The target is a bacterial SCP2 domain-containing protein.

Target sequence: MDEKIKGKKRDNLLEWLRWQGIGLGLKILAFLMRWRGKKDEWLARALRELEGVYRFESGDKKFCRYFILKKGRVFVEKSWSEKPDFTLTLYEPSKLRFRARQMMILEIIFGNKIGQSGNLFYIYQFGFIMSLLERSFRKKKLAGV

Starting minibinder sequence: MDLREAIKNMTDSQLDLFLEFFDHNVDEDAEAIEKDDPSKYTFSQLFAYALAGSGFIEALKAVRNERELKRQ

The predicted pose of the binder on its target:
């Protein structure tokens, strides 16, 4: 009796911690974009020129974060007034083992374990900005001309 | 609104941003991926590969070419 209750309570706590980790990951991503955007010309230009409101949510919609890109500002909020341009629904956060970041990217692109709603332009835009962020950490900048 | 309408609504500056980057930085990354093991590629390489199959870059080029023809 007590072991079943303790096991269920532990599973709920672990799931809650995973969602808090996702929220923290989004805030770290926004910080990295702001930080690297001050140092890399390609990323700075992208953050100035591109806009989007991205909603990240759980399948039961109890967890929600908005990743907001507006006129050089990038930040994360728990609520937002505008309708999102794109929504990503994460159904099984426990299955997001970080054996490889690449597996998560493929699941987003192919839509297998990630719900997607909105114009695909915005997911391509998000991936473009993430690509610029990754390249901003490289020792030698690739030629833009 | 669909993908093409979103691209048509881009400013010239936004359109040039994507195409300047893709023409110089992404095509090489996408062509380098011939294997079925994604674990050995960077995010940028995998994203470039997915875009190459999506038609997104072709749609961007089509809109740019359409705008240039209108200026002639």
């Amino acid at each position: 009796m007590d072991e079943k209750i303790k096991g269920k309570k532990r599973d709920n706590l672990l799931e809650w911690l995973r969602w808090q980790g996702i929220g923290l990951g989004l805030k770290i991503l926004a910080f990295l974009m702001r930080w690297r955007g001050k140092k890399d010309e390609w990323l700075a230009r992208a953050l100035r020129e591109l806009e989007g409101v991205y909603r990240f949510e759980s399948g039961d919609k109890k967890f929600c974060r908005y990743f907001i890109l507006k006129k050089g500002r990038v930040f994360v909020e728990k609520s937002w007034s505008e309708k999102p341009d794109f929504t990503l629904t994460l159904y099984e956060p426990s299955k997001l083992r970080f054996r490889a970041r690449q597996m998560m990217i493929l699941e987003i692109i192919f839509g297998n374990k990630i719900g997607q709603s909105g114009n695909l332009f915005y997911i391509y835009q998000f991936g473009f900005i993430m690509s610029l962020l990754e390249r901003s950490f490289r020792k030698k900048k690739l030629a833009g001309v | 609104m669909d993908l093409r309408e979103a691209i048509k609504n881009m400013t010239d500056s936004q359109l040039d941003l994507f195409l300047e980057f893709f023409d110089h930085n992404v095509d090489e990354d996408a062509e380098a991926i011939e294997k079925d093991d994604p674990s050995k590629y960077t995010f940028s390489q995998l994203f470039a590969y997915a875009l190459a199959g999506s038609g997104f870059i072709e749609a961007l080029k089509a809109v740019r070419n359409e705008r240039e023809l209108k200026r002639q």

All structures and effects on binding described here are computed, not measured.

What happens with lysine in place of Phe18 and isoleucine in place of Val26, both in the binder's second helix? Phe18 rests against target Leu50, Gln125 and Phe128, while Val26 has no lasting contact. Predicted affinity is about unchanged, so the starting design remains the baseline. Lysine keeps the Leu50 and Phe128 contacts and hydrogen-bonds to Gln125, its long carbon chain perhaps standing in for the ring.

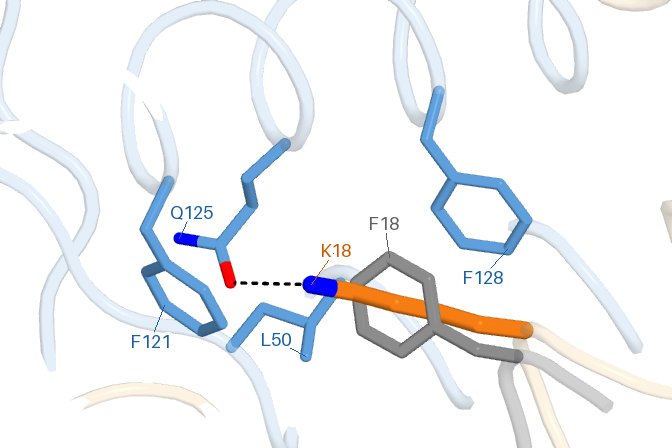
Lysine in place of Phe18 near target Leu50, Gln125 and Phe128, with old side chains gray, new ones orange and target residues blue. Here and below, any dashes link polar atoms that lie close in one sampled model; a bond that most other predictions lack is treated as absent in the text.

How does the binder fare with asparagine in place of Leu17 and, in helix 3, glutamine in place of Phe43, isoleucine in place of Phe47 and valine in place of Ala50? Leu17, in helix 2, nestles among target Trp42, Ala46, Leu50 and Phe128. Both phenylalanines meet target Gly127, and Ala50 touches target Ile109. This variant ranks far worse and cannot be placed reliably. Losing several large hydrophobic groups at once is a likely cause.

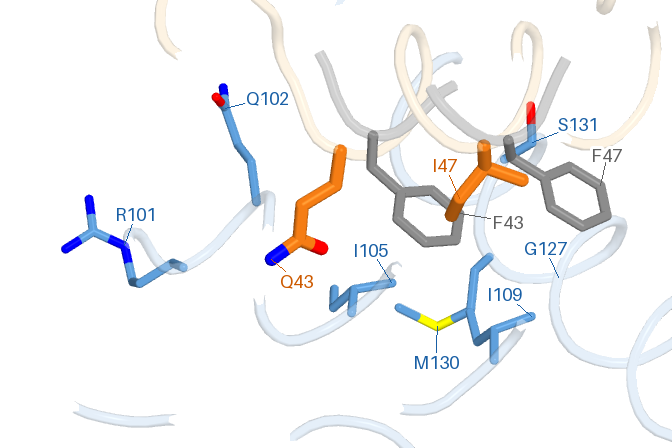
Glutamine in place of Phe43 and isoleucine in place of Phe47, near target Ile105, Gly127 and Met130.

What about leucine in place of Asp2, methionine in place of Ala6, glycine in place of Ser13 and isoleucine in place of Thr42? Asp2's backbone bonds to target Asn119, Ala6 in helix 1 touches target Phe121, Ser13 bonds to target Glu49, and loop residue Thr42 grazes target Glu134. The ranking hardly moves. Methionine adds contact with target Asn119 and Tyr122, while glycine gives up the Glu49 bond, so gains and losses may cancel.

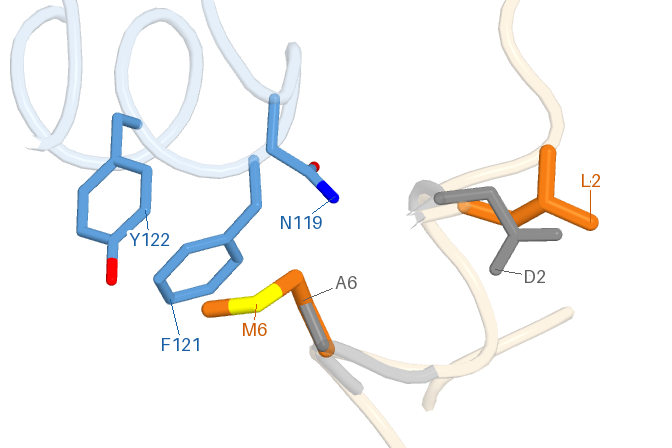
Methionine in place of Ala6 and leucine in place of Asp2, beside target Asn119, Phe121 and Tyr122.

What follows from alanine in place of Asn25 and asparagine in place of Thr42? Asn25, in helix 2, hydrogen-bonds to the backbone of target Ala143, and Thr42 only brushes the target. Predicted affinity stays level. Alanine now leans on target Arg135 and asparagine on target Glu134, suggesting that the Ala143 bond is replaceable.

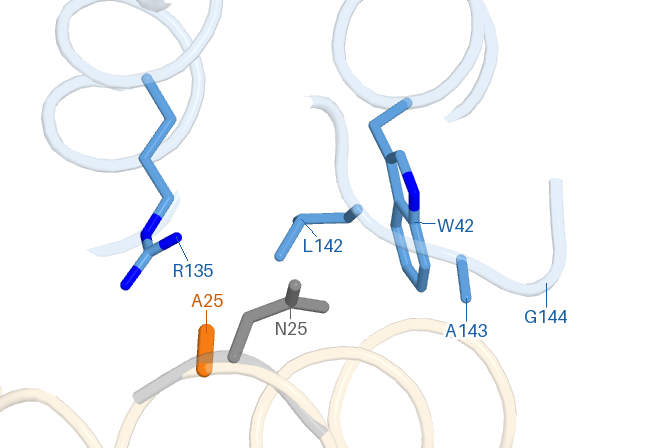
Alanine in place of Asn25, near target Arg135, Leu142 and Ala143.

How do threonine in place of Tyr41 and asparagine in place of Phe43 compare with the baseline? Loop residue Tyr41 bonds through its backbone to target Gln102, and Phe43 covers target Ile105, Gly127, Met130 and Ser131. The result is a poorer predicted binder. Threonine keeps the backbone bond, but asparagine leaves Phe43's patch, probably being too small and polar to cover it.

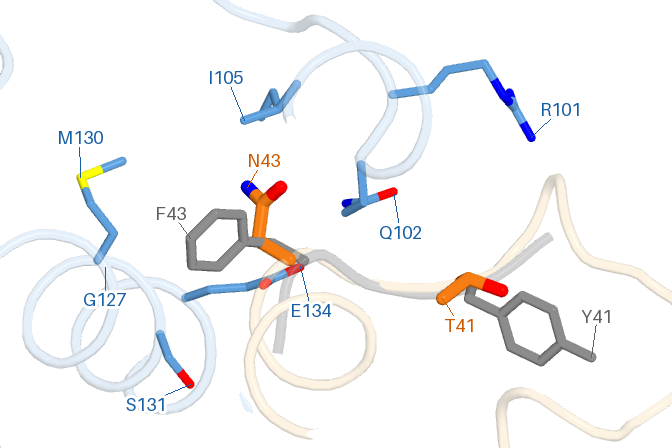
Asparagine in place of Phe43 and threonine in place of Tyr41, near target Gln102, Ile105 and Met130.

What comes of aspartate in place of Leu17 and glutamine in place of Phe47? Both original residues touch target Phe128, and Phe47 also meets target Tyr124 and Gly127. Predicted affinity is far lower, and no dependable pose emerges. Burying polar groups against these largely nonpolar surfaces would plausibly cost them their contact with water for little return.

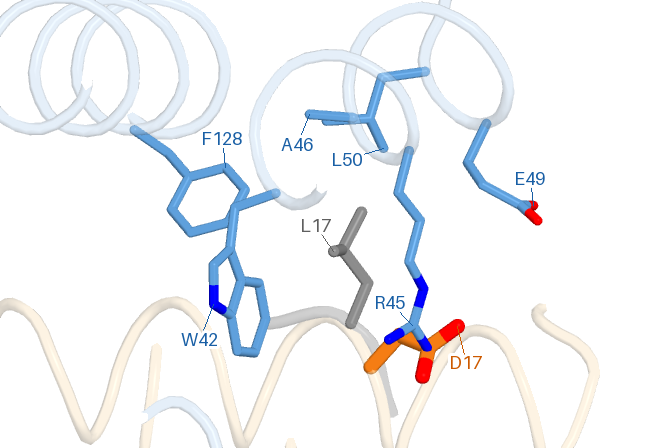
Aspartate in place of Leu17, overlaid on the baseline's pose, near target Trp42, Leu50 and Phe128.

What is the effect of glycine in place of Ala6, glycine in place of Asp29, leucine in place of Tyr41 and leucine in place of Phe43? Ala6 touches target Phe121, Asp29 in helix 2 forms a salt bridge with target Arg135, Tyr41 bonds to target Gln102, and Phe43 covers target Gly127 and Ser131. The variant ranks far worse. The salt bridge disappears, Gly6 scarcely reaches the target, and Leu43 misses Gly127 and Ser131. The glycines may also loosen their helices.

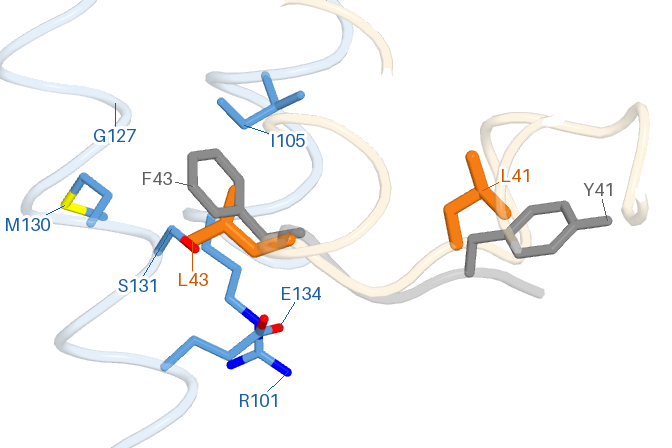
Leucine in place of Phe43 and of Tyr41, near target Ile105, Met130 and Glu134.

And leucine in place of Phe43 together with tyrosine in place of Phe56? Phe43 lies over target Gly127 and Ser131, while Phe56, in helix 4, touches target Phe121 and Tyr124. Predicted affinity is lower. Leucine again misses Gly127 and Ser131, and tyrosine keeps only Tyr124. A flat ring may best cover the surface at a glycine, though either swap could be responsible.

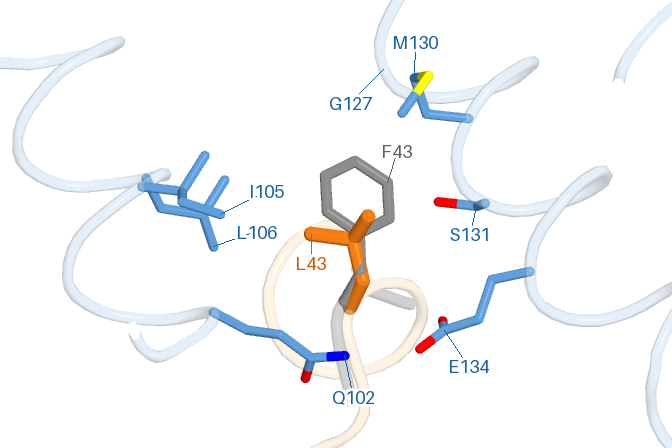
Leucine in place of Phe43, near target Leu106, Gly127 and Met130.

How does helix 2 respond to tryptophan in place of Phe18 and leucine in place of Phe21? Phe18 touches target Leu50, Gln125 and Phe128, and Phe21 spans target Trp42, Phe128, Leu132 and Arg135. This is a poorer predicted binder. Tryptophan trades Leu50 for target Phe121, and leucine no longer reaches Arg135, whose flat, charged end may favor an aromatic neighbor.

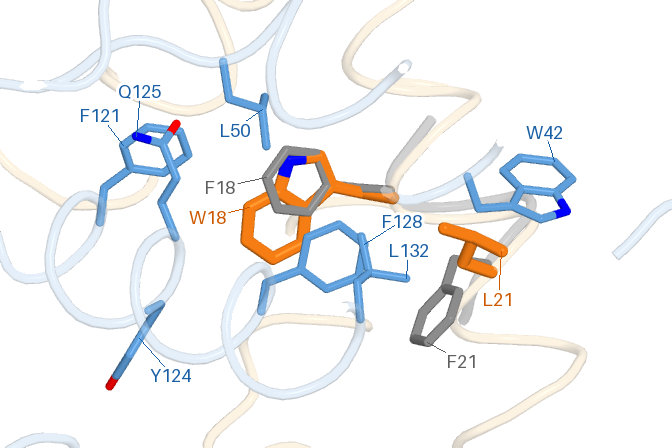
Leucine in place of Phe21 and tryptophan in place of Phe18, near target Trp42, Phe121 and Phe128.

What changes with tyrosine in place of Phe21 and aspartate in place of Ala50? Phe21 lies against target Trp42, Phe128, Leu132 and Arg135, and Ala50 touches target Ile109. Predicted affinity is higher, and both swaps enter the baseline. Tyrosine keeps the ring's partners and adds target Leu142, while aspartate only grazes the target. Tyrosine's extra reach is a plausible reason, but neither swap is tested alone.

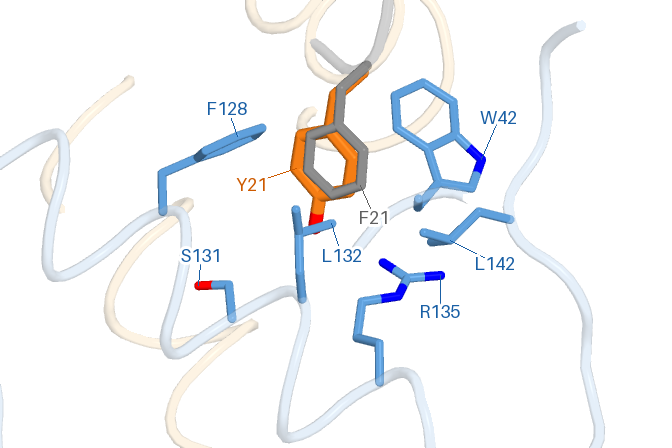
Tyrosine in place of Phe21, among target Trp42, Phe128, Arg135 and Leu142.

Where do glutamine in place of Asp2, isoleucine in place of Leu17, aspartate in place of Ser44 and tyrosine in place of Phe47 lead? Asp2 bonds to target Asn119, and Leu17 and Phe47 share target Phe128. Ser44, in helix 3, hydrogen-bonds to target Ser131 and Glu134. The variant ranks far worse than the new baseline. Tyr47 gains hydrogen bonds to the target's backbone, but Ile17 loses target Trp42 and Leu50. Asp44 pairs with target Arg135, yet sits close to Glu134, which probably repels it.

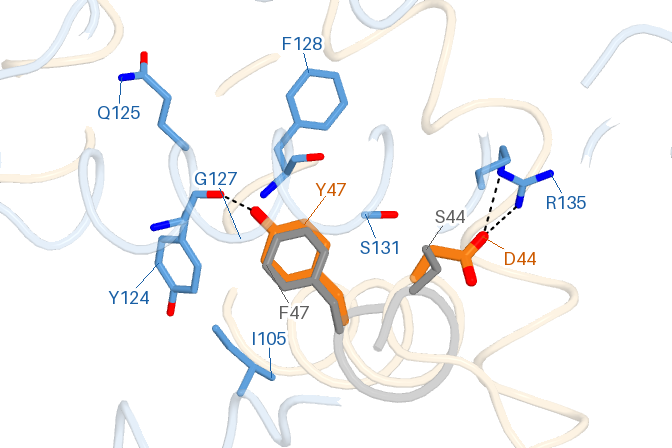
Tyrosine in place of Phe47 and aspartate in place of Ser44, near target Tyr124, Phe128 and Arg135.

What do tyrosine in place of Phe18 and asparagine in place of Thr42 do? Phe18 touches target Leu50, Gln125 and Phe128, and in this baseline Thr42 bonds to target Glu134 and Arg138. The variant is a comparable predicted binder and is not carried forward. Tyrosine retains Leu50 and Phe128, and asparagine retains the Arg138 bond, which may be enough at these positions.

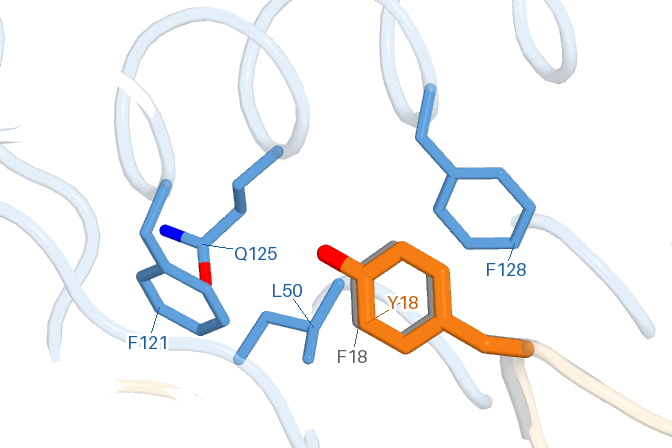
Tyrosine in place of Phe18, near target Leu50, Gln125 and Phe128.

How about histidine in place of Gln14 and methionine in place of Phe56? Gln14, in helix 2, bonds to the backbone of target Glu49 and touches target Leu50, while Phe56 meets target Phe121 and Tyr124. Predicted affinity is far lower. Histidine preserves glutamine's contacts, whereas methionine loses Phe121. That points tentatively to position 56, though the contacts hardly explain so large a drop.

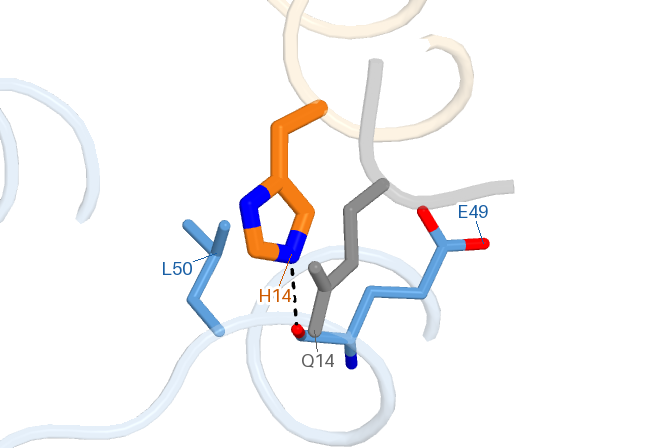
Histidine in place of Gln14, beside target Glu49 and Leu50.

What happens in helix 3 with lysine in place of Phe47 and alanine in place of Leu51? Both original residues lean on target Tyr124, and Phe47 also covers target Ile105, Gly127 and Phe128. This is a far poorer predicted binder, with an uncertain position on the target. Lysine probably brings a charge into a hydrophobic patch, while alanine removes neighboring bulk.

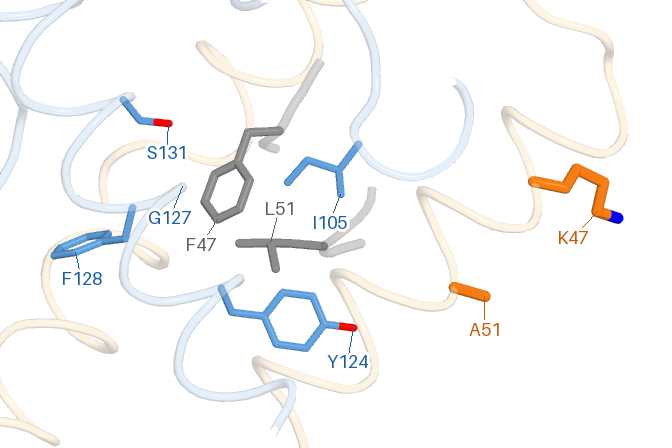
Lysine in place of Phe47 and alanine in place of Leu51, overlaid on the baseline's pose, near target Tyr124 and Phe128.

What results from isoleucine in place of Leu17, tyrosine in place of Glu20, phenylalanine in place of Tyr21 and tryptophan in place of Phe43? Leu17 touches target Leu50, Glu20 in helix 2 pairs with target Arg45, Tyr21 reaches target Trp42 and Leu142, and Phe43 covers target Gly127. The variant ranks far worse. Tryptophan retains most of Phe43's contacts, but Ile17 loses Leu50, Tyr20 cannot form the salt bridge, and Phe21 loses Trp42 and Leu142. These losses along helix 2 may add up.

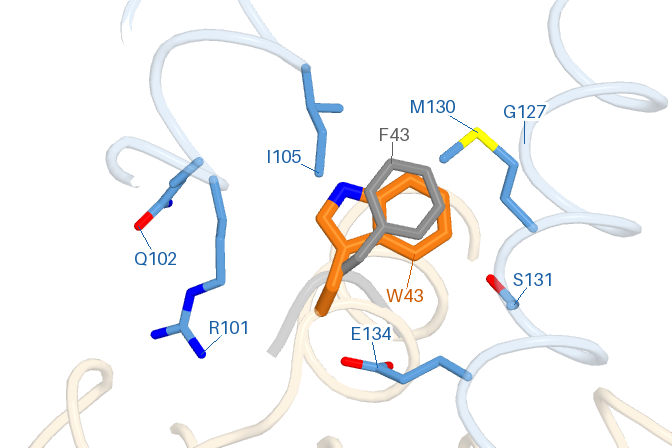
Tryptophan in place of Phe43, near target Ile105, Gly127 and Met130.

What of tryptophan in place of Glu20, methionine in place of Tyr21, histidine in place of Thr42 and tyrosine in place of Ser44? Glu20 pairs with target Arg45, Tyr21 stretches from target Trp42 to Leu142, and Thr42 and Ser44 bond to target Glu134. Predicted affinity is much lower. The salt bridge goes, methionine holds only target Phe128 and Leu132, and the side-chain hydrogen bonds at 42 and 44 vanish. Added bulk seems a poor substitute for matched polar contacts.

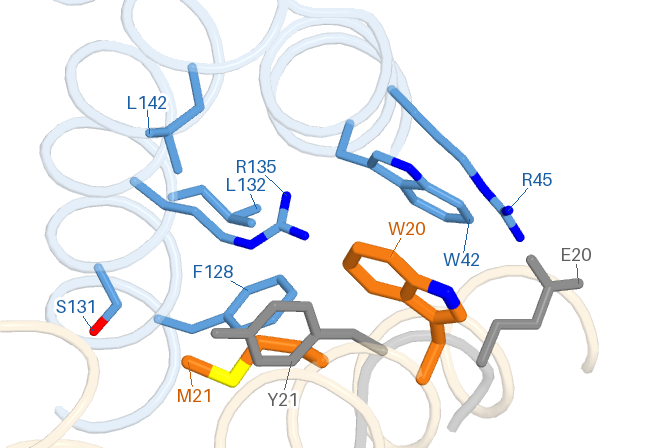
Methionine in place of Tyr21 and tryptophan in place of Glu20, near target Trp42, Arg45 and Phe128.

How does the design do with glutamine in place of Ile7, methionine in place of Phe22, threonine in place of Asp29 and methionine in place of Phe43? Ile7, in helix 1, grazes target Phe121, Phe22 touches target Phe128, Asp29 pairs with target Arg135, and Phe43 covers target Gly127 and Ser131. It ranks worse. Met22 and Thr29 make no lasting contact, and Met43, like leucine before it, misses Gly127 and Ser131. Any of these losses could contribute.

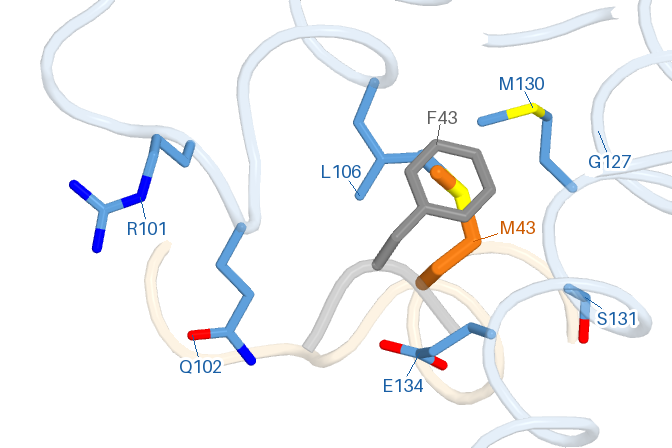
Methionine in place of Phe43, near target Gly127, Met130 and Glu134.

What follows from tyrosine in place of Met1 and valine in place of Phe56? Met1, at the binder's tip, brushes target Asn119, and Phe56 touches target Phe121 and Tyr124. The variant is a far poorer predicted binder. Tyrosine only skims target Leu120. Valine keeps both partners, although binder Leu3 loses Tyr124. Valine may fill the space less well than a ring, but the contacts leave the size of the drop unexplained.

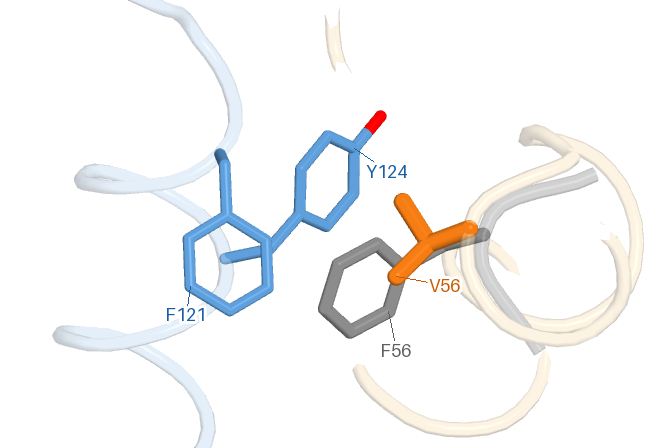
Valine in place of Phe56, beside target Phe121 and Tyr124.

What comes of asparagine in place of Asp16, aspartate in place of Glu20, tryptophan in place of Asp36 and methionine in place of Leu51? Asp16 grazes target Arg45, Glu20 pairs with it, loop residue Asp36 has no lasting contact, and Leu51 touches target Tyr124. Predicted affinity is higher, and all these swaps are kept. Each new residue behaves much like the old one, while binder Phe18, Phe43 and Phe47 gain target Phe121, Leu106 and Phe110, respectively, and a few other contacts lapse. A subtle repacking may be responsible, but no single swap can be credited.

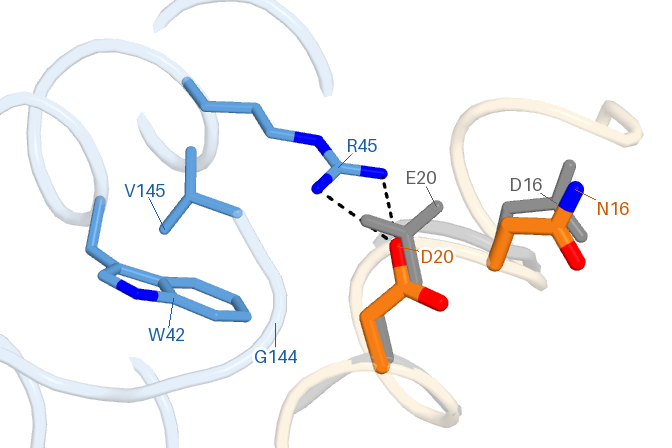
Aspartate in place of Glu20 and asparagine in place of Asp16, near target Trp42 and Arg45.

This variant is the best overall, combining Asn16, Asp20, Tyr21, Trp36, Asp50 and Met51. It ranks far better than the starting design, and its interface is predicted with confidence.

Final sequence: MDLREAIKNMTDSQLNLFLDYFDHNVDEDAEAIEKWDPSKYTFSQLFAYDMAGSGFIEALKAVRNERELKRQ

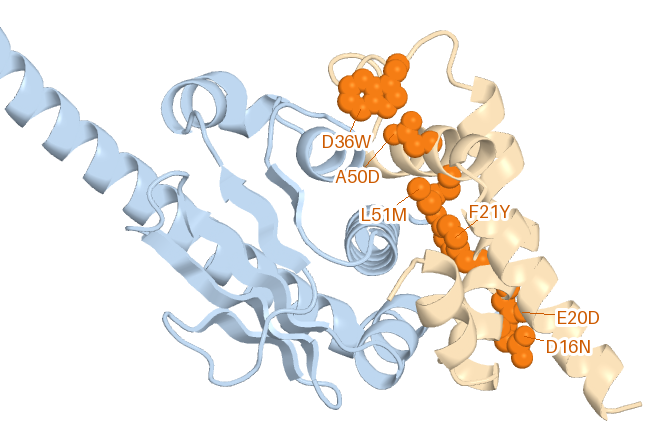
The final complex, with the target pale blue, the binder pale orange and side chains that differ from the start as orange spheres.

Against this target, the predictions favor a hydrophobic center, with binder Leu17, Tyr21 and Phe47 gathered around target Phe128. They also favor binder Phe43 over target Gly127 and Met130, and binder Phe56 against target Phe121 and Tyr124. Every variant that replaces Leu17, Phe43, Phe47 or Phe56 ranks worse, even with similar side chains, though always alongside other swaps.

Around that center, the predictions favor an acidic residue at binder position 20 for target Arg45, a small, neutral hydrogen-bonding serine at 44 for target Ser131 and Glu134, and, less certainly, Asp29 for target Arg135. Binder positions 18 and 42 accept some variety. The changes to avoid appear to be polar or charged side chains at 17 and 47, loss of the rings at 21, 43 and 56, and a negative charge at 44, next to target Glu134.